Researcher: How does a nanobody grip a surface where acidic and basic side chains sit side by side, on helices flanked by loops? That is the problem at this site on a NUDIX domain-containing protein from Chloroflexota.

The target sequence is: MAGKRDFGMGQIVEAVSAGAIILREVEGKLKIALAQHQKSPDDWALPKGHVEPGETIEQTARREVYEETGLSNIQLIKYLGLVTRQSVRDTGVIQLKKIHYYLAYSPIGHSEELPTDAKFKGVAWFTPEEILALVPHKEDLTFLKEQLEPLFS

The starting nanobody is: QVQLVESGGGLVQAGGSLRLSCTASGYPFSILDMAWYRQAPGKERELVAAINKNGRTKYADSVKGRFTISRDNTKNTVSLQMDSLKPEDTAVYYCNARVLDRVRYVVLEFWGQGTQVTVSS

Computed backbone of the complex, before any changes:
């Protein structure tokens, strides 16, 4: 949920999101799920979205994972932490995005992997090396390397 | 509580067709994500086809072009039209429903009891 604070000429618009880093063992290797955007085959993202009124960050993460990937059988392992992104719009407004991530596991099996969110068309599973080339935001990459270092070394 | 009742299974010769139907009750049908799974003897249950609440579909590679999933929200049914059947399609076919429960924030899952499809050569 976005928060707004007025500091004279510069405003801060705050958005809070939650999602998950979802692991699966595929052919003896741990892989990470990325959701594929509908409009571009090379546009991949960690599943996440805005906290809705009345939701906890855990509830948001569970909902957004289902909506964006179609994964129905995930096991939350632990809260990993927060990624903060900041940008300045041409109006001088500071956009502060806070993204909470959980670590989760999704076994191979009974899941359609068919997103209900129209902006996404599917999910795919990538090695840690592949993630480095596919995840577009450096803040997310830094977070992954720091929190899941054994997988990236 | 969702109840799922399958019908339309039976014995058919290879190359033939069958239409499976599944009627759902006990939950608003229009918000259910529906699917057909199958299980052959000695094998794990596998996805055959899915149709979510928005009408989007997905098929297993082994059935693409031969099977068609559809839903009718006015009759609370999901159907699987199975054409060009092969002996390898022999299995018990199960109706499946999933929904994100917005009270408990878990995905609820429901299964039918299954209907046998047997394709003879």
């Amino acid at each position: 949920m976005a928060g707004k604070r007025d500091f004279g000429m510069g405003q801060i618009v705050e958005a809070v999101s939650a999602g998950a880093i979802i692991l699966r063992e595929v052919e003896g290797k741990l892989k990470i799920a990325l959701a594929q955007h509908q409009k571009s085959p090379d546009d991949w993202a960690l599943p996440k979205g805005h906290v809705e009124p009345g939701e906890t960050i855990e509830q948001t993460a569970r909902r957004e994972v289902y909506e964006e990937t179609g994964l129905s059988n995930i096991q939350l392992i632990k809260y990993l932490g927060l990624v903060t992104r900041q940008s300045v719009r041409d109006t001088g407004v500071i956009q502060l995005k806070k993204i909470h991530y959980y670590l989760a596991y999704s076994p191979i099996g009974h899941s359609e992997e068919l997103p209900t969110d129209a902006k996404f068309k599917g999910v795919a599973w990538f090695t840690p090396e592949e993630i480095l080339a596919l995840v577009p935001h450096k803040e997310d990459l830094t977070f992954l390397k720091e929190q899941l270092e054994p997988l990236f070394s | 509580q969702v109840q799922l009742v399958e019908s339309g299974g039976g014995l058919v010769q290879a190359g033939g067709s069958l239409r499976l139907s599944c009627t759902a009750s006990g939950y608003p049908f229009s918000i259910l994500d529906m699917a057909w799974y199958r299980q052959a003897p000695g094998k794990e249950r596998e996805l055959v086809a899915a149709i979510n609440k928005n009408g989007r579909t997905k098929y297993a590679d082994s059935v693409k072009g031969r099977f068609t999933i559809s839903r009718d929200n006015t009759k609370n049914t999901v159907s699987l039209q199975m054409d060009s059947l092969k002996p390898e399609d022999t299995a018990v076919y199960y109706c499946n429903a999933r929904v994100l429960d917005r009270v408990r924030y878990v995905v609820l899952e429901f299964w039918g009891q299954g209907t046998q499809v047997t394709v003879s050569s």

Modeller: The target's helices present Arg62, Arg63, Tyr66 and Glu67, and its loops supply Glu52, Glu55 and the stretch from His110 to Ala118. Numbering runs sequentially along each chain, without an antibody scheme. Every structure and outcome here is computed, and none is confirmed by experiment.

Researcher: Is the binder swap Arg102Val beneficial, detrimental or neutral?

Modeller: Strongly detrimental, by prediction. Arg102, in CDR3, forms salt bridges with the target's Glu52 and Glu67, despite lying near its positive Arg63. With valine, the binder has no reliable modelled placement. A short, uncharged side chain cannot pair with those acids, which suggests the bridges are an anchor. Arginine stays.

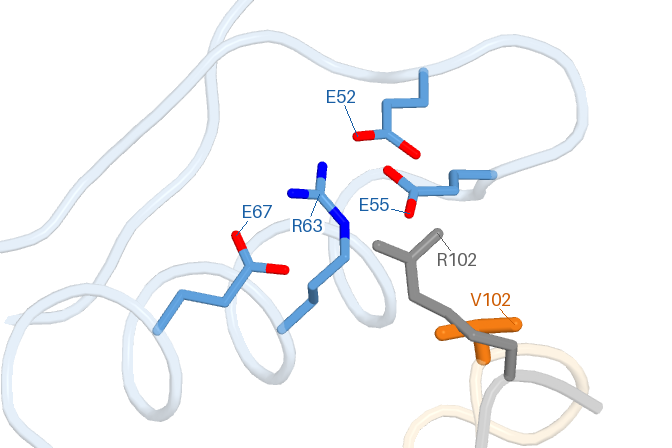
Arg102Val laid onto the earlier pose near target Glu52, Arg63 and Glu67, with the old side chain gray, the new one orange and target residues blue. Throughout, dashed lines are the polar contacts of just the one model drawn; only those that persist from model to model count as bonds in the text.

Researcher: With Arg56Tyr, would the binder hold on more firmly?

Modeller: Yes, more firmly, the prediction says. In CDR2, Arg56 hydrogen-bonds to the target's Gln38 and the backbone of its Pro115, Asp117 and Phe120. Tyrosine trades all that for a nonpolar contact with target Ala118. Exposed hydrogen bonds compete with water, so a ring resting on the loop may be worth more. This becomes the best design so far.

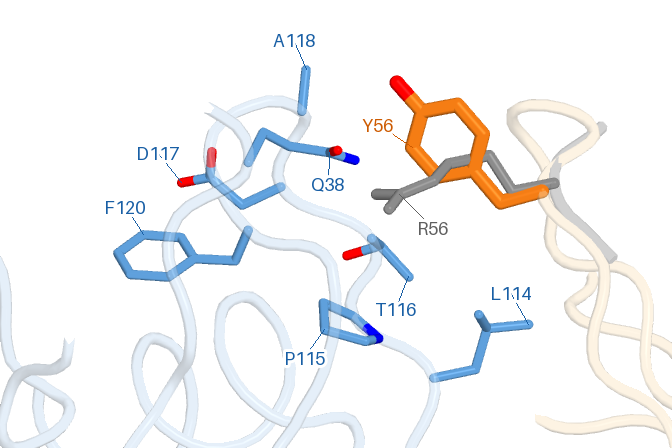
Arg56Tyr beside target Gln38 and the loop from Leu114 to Phe120.

Researcher: If we introduce Ala50Asn, should we expect an improvement?

Modeller: No, expect a steep decline. Ala50 in CDR2 sits against the target's Glu112. Asparagine adds a hydrogen bond to it and touches target Leu114, but the binder's Ala35 loses contact with Glu112. The larger side chain probably crowds the pocket that receives this glutamate, so alanine remains.

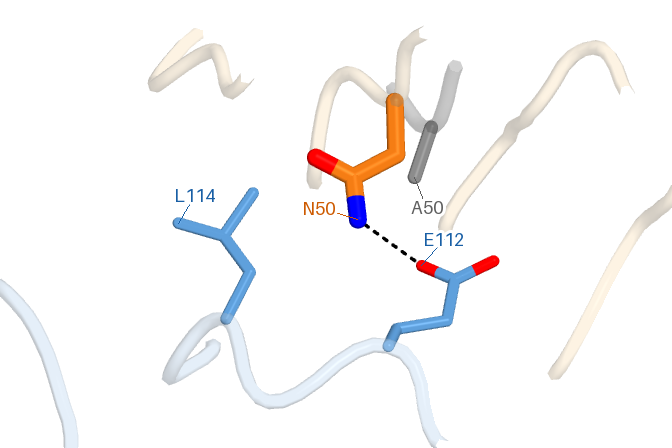
Ala50Asn with target Glu112 and Leu114.

Researcher: Give me a call on Leu100Phe: keep, cut or indifferent?

Modeller: Keep; predicted binding improves. Leu100 in CDR3 lies against the target's helical Arg63 and Tyr66. Phenylalanine retains both and reaches target Arg62, while the binder's Arg98 gains contact with target Ser72. A broad aromatic face plausibly suits this patch of arginines and tyrosine. Phe100 joins Tyr56 in the best design so far.

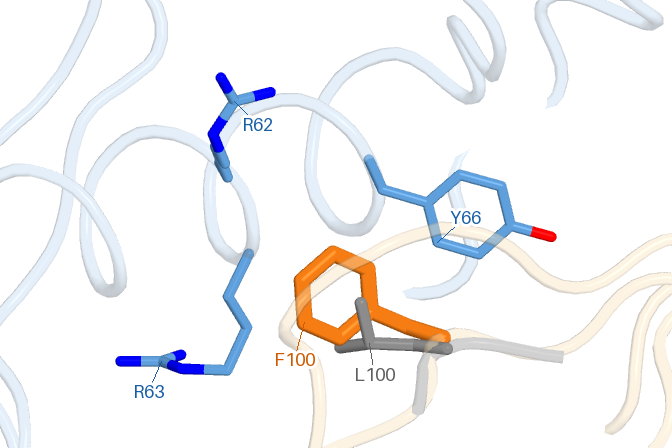
Leu100Phe with target Arg62, Arg63 and Tyr66.

Researcher: Would an Asp33Tyr variant beat the best design so far?

Modeller: Probably not; it is predicted to fall far short. Asp33 in CDR1 hydrogen-bonds to the target's Tyr66. Tyrosine gives that up and leans on target Glu112 and Leu114. The binder's framework Tyr37 loses its hold on Glu112, hydrogen bond included, and its Arg98 loses target Ser72. The ring seems to disrupt its neighbours, and Asp33 stays.

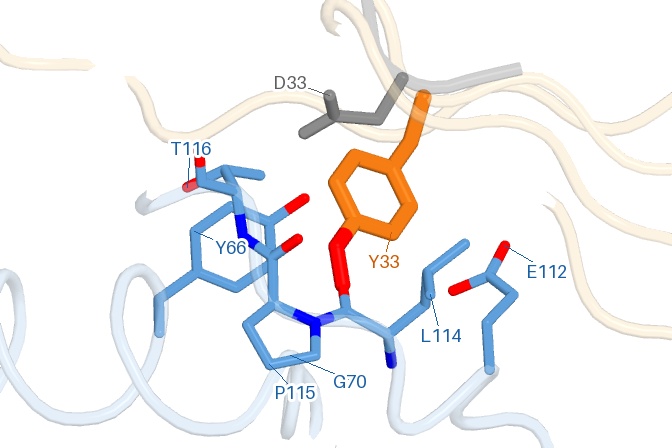
Asp33Tyr with target Tyr66, Glu112, Leu114 and Thr116.

Researcher: Which label fits Ile51Asp + Asn54Tyr?

Modeller: Detrimental, by a wide predicted margin, so neither is kept. In CDR2, position 51 only grazes target Leu114 either way. Tyr54 exchanges a hydrogen bond to the target's Thr116 backbone for contact with its Thr116, Asp117 and Ala118. The binder's Asp33 and Tyr56 gain contacts, while its Arg98 loses target Ser72. Position 51 usually faces a nanobody's core, where charge is costly, but the swaps' effects cannot be separated here.

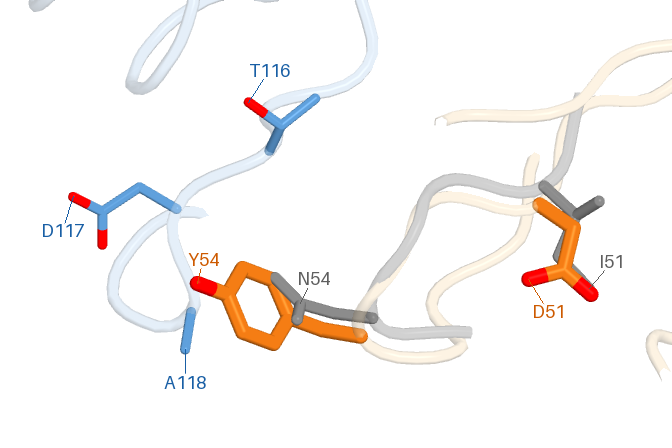
Ile51Asp + Asn54Tyr, with target Thr116, Asp117 and Ala118.

Researcher: Would Val106Glu tighten the grip?

Modeller: No, the modelled grip is about as firm as before. Neither side chain at this CDR3 position makes lasting contact with the target, so the new charge presumably faces water. Valine stays.

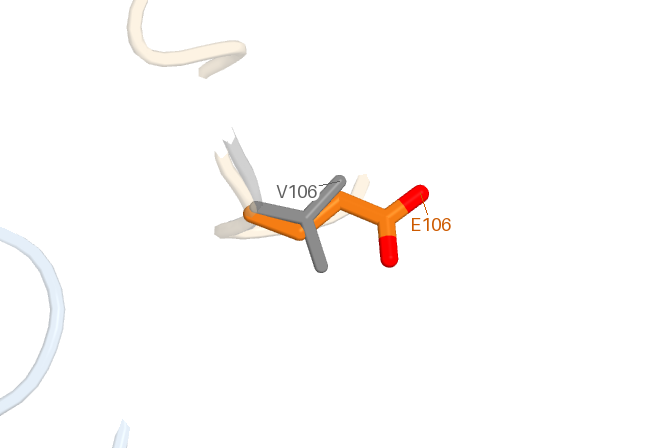
Val106Glu, with no target residue close enough to be drawn.

Researcher: Should we expect a gain from Phe100Leu + Tyr105Phe?

Modeller: No, expect a large decline. In CDR3, Leu100 keeps target Arg63 but loses Arg62 and Tyr66. Phe105 still touches target Glu55 and Gln59, but loses Arg63 and, lacking a hydroxyl, the hydrogen bond to Glu55. The binder's Arg98 also loses target Ser72. Undoing the earlier Phe100 gain probably explains part of this, though the hydroxyl's own worth is not isolated. Both swaps are dropped.

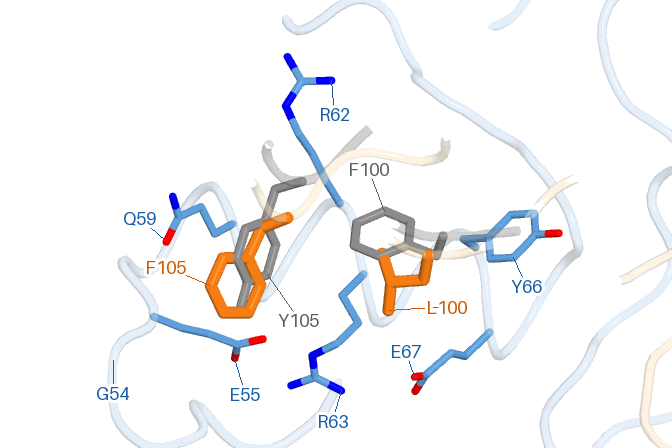
Phe100Leu + Tyr105Phe with target Glu55, Gln59, Arg62, Arg63 and Tyr66.

Researcher: What is your call on Tyr56Phe + Arg98Trp?

Modeller: Cut both; predicted binding worsens sharply. Phe56 loses target Ala118 and just brushes Leu114. Arg98 in CDR3 forms a salt bridge with target Glu112 and hydrogen-bonds to the His110 backbone. Tryptophan loses both, bonding to target Tyr66 and resting against Glu112. The binder's Glu109 and Trp111 pick up target His110, but its Ala35, Leu47 and Ala50 all lose Glu112. That suggests a disturbed pocket, although either swap could contribute.

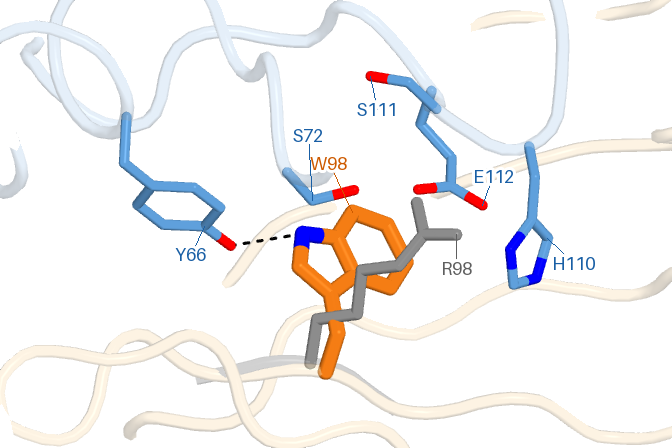
Arg98Trp with target Tyr66, Ser72, His110 and Glu112.

Researcher: If Ile31Glu + Arg98Lys were built, would it outdo the best design so far?

Modeller: Most likely, yes, going by the prediction. Position 31 in CDR1 has no stable target contact before or after. Lys98 keeps the salt bridge to target Glu112 and the contact with Ser72, but drops the hydrogen bond to the His110 backbone. The contacts do not explain the gain, and neither swap can claim it alone. Both enter the best design so far.

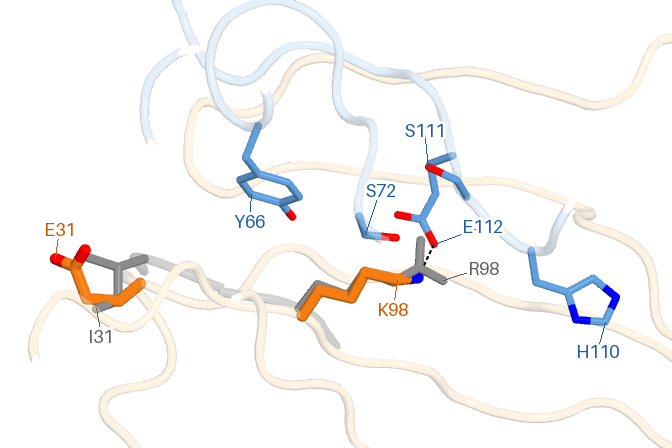
Ile31Glu + Arg98Lys, with target Ser72, His110 and Glu112.

Researcher: How would you label Asn54Ser?

Modeller: Neutral, as predicted. Serine's hydroxyl preserves the hydrogen bond to the target's Thr116 backbone, and the binder's Tyr56 gains contact with target Leu114. One small polar group apparently substitutes for another. Asn54 stays.

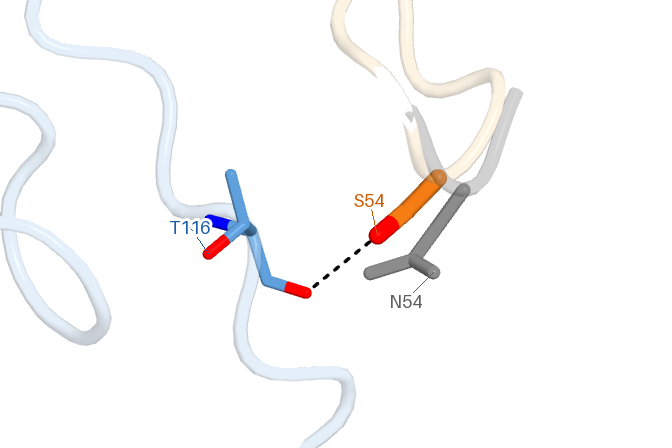
Asn54Ser with target Thr116.

Researcher: Would the binder hold more firmly with Asn54Leu?

Modeller: No, about as firmly in the prediction. Leucine loses the backbone hydrogen bond and settles against target Thr116, Asp117 and Ala118. That bond therefore looks replaceable. Tyrosine touched the same residues, which casts suspicion on Asp51 in that earlier round without clearing the bulkier ring. Asparagine again remains.

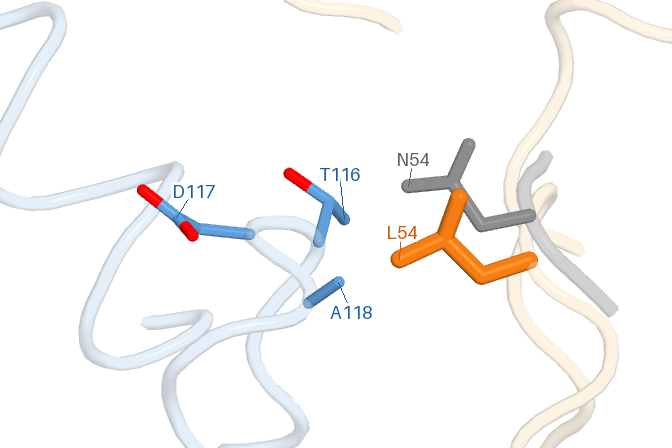
Asn54Leu with target Thr116, Asp117 and Ala118.

Researcher: If we introduce Thr57Trp, should the binder improve?

Modeller: No, expect no meaningful change. Both side chains at this CDR2 position merely skim the target's Leu114. The extra bulk seems to find nothing to rest on, and threonine stays.

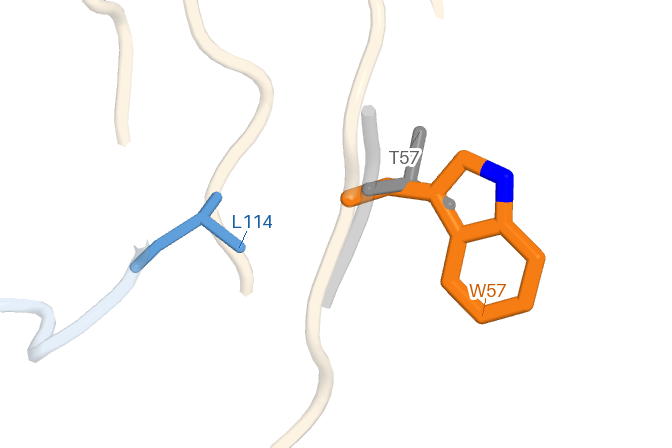
Thr57Trp near target Leu114.

Researcher: Keep, cut or indifferent for Tyr56Met + Lys98His?

Modeller: Cut; predicted binding worsens. Met56 loses target Ala118 and has only glancing contact with Gln38, Leu114, Pro115 and Phe120. His98 hydrogen-bonds to target Ser72 and Glu112, but is mostly uncharged at neutral pH, and the salt bridge disappears. Either loss could explain the decline, and neither swap is carried forward.

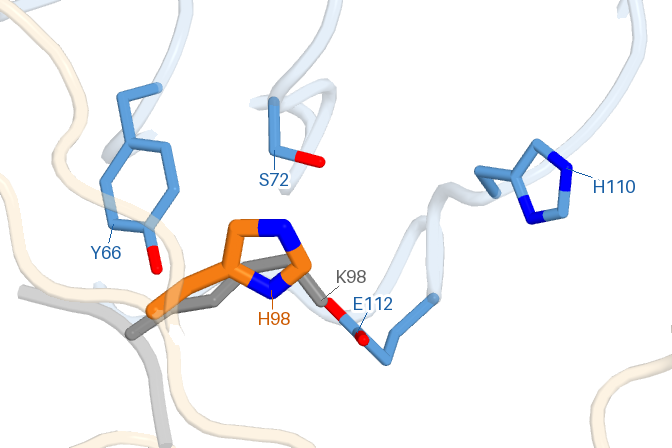
Lys98His with target Tyr66, Ser72, His110 and Glu112.

Researcher: Would an Asp33Asn variant come out ahead of the best design so far?

Modeller: Probably not; they are predicted to be even. Asparagine keeps the hydrogen bond to the target's Tyr66. Taken with the tyrosine result, this suggests that compact size and hydrogen bonding matter more here than charge. Asp33 stays.

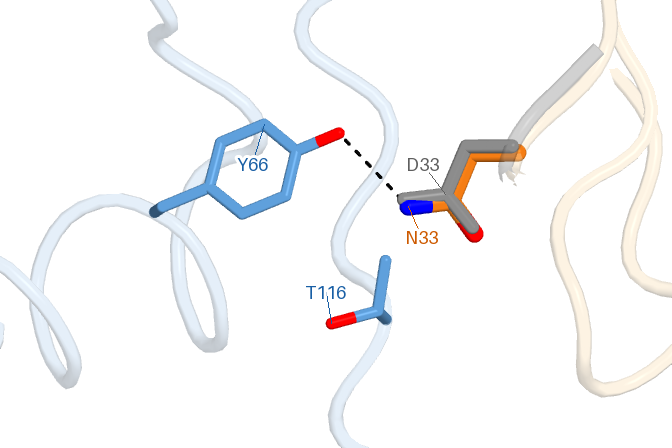
Asp33Asn with target Tyr66 and Thr116.

Researcher: Which design is best overall?

Modeller: The one carrying Ile31Glu + Arg56Tyr + Arg98Lys + Leu100Phe. It is predicted to bind far better than the start, with a confidently modelled interface.

Its sequence is: QVQLVESGGGLVQAGGSLRLSCTASGYPFSELDMAWYRQAPGKERELVAAINKNGYTKYADSVKGRFTISRDNTKNTVSLQMDSLKPEDTAVYYCNAKVFDRVRYVVLEFWGQGTQVTVSS

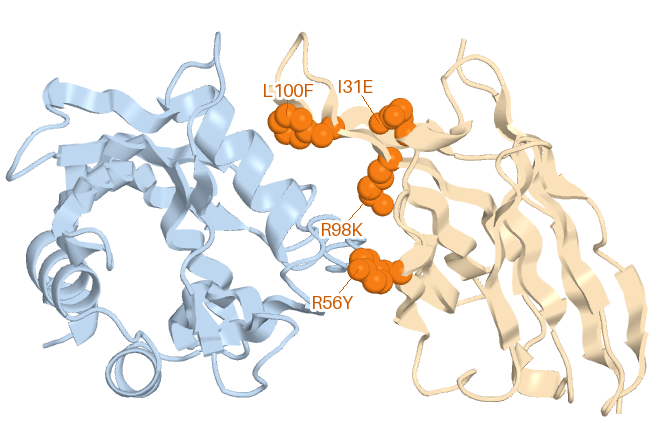
The whole final complex, with the target pale blue, the binder pale orange and side chains that differ from the start as orange spheres.

Researcher: So what does this target want from a binder?

Modeller: The predictions favor a snug pocket for the target's Glu112, lined by the binder's Ala35, Tyr37, Leu47 and a small Ala50, with lysine or arginine at 98 supplying a salt bridge. Around the target's helices, they favor Arg102 to pair with Glu52 and Glu67, an aromatic Phe100 against Arg62, Arg63 and Tyr66, and compact Asp or Asn at 33 to bond with Tyr66. Binder Tyr105 is worth retaining beside target Glu55, though it is never varied alone.

Along the target's loop, they favor Tyr56 against Ala118, while the binder's Asn52 and Lys58, both untested, bond to the backbone. Binder position 54 accepts asparagine, serine or leucine, and the swaps at 57 and 106 make little difference.

They disfavor extra bulk at binder positions 33 and 50 and losing the arginine at 102. Less certainly, since the evidence comes from paired swaps, avoid an uncharged residue at 98 or an acid at 51. A new contact is a poor trade when it unsettles the pocket around the target's Glu112.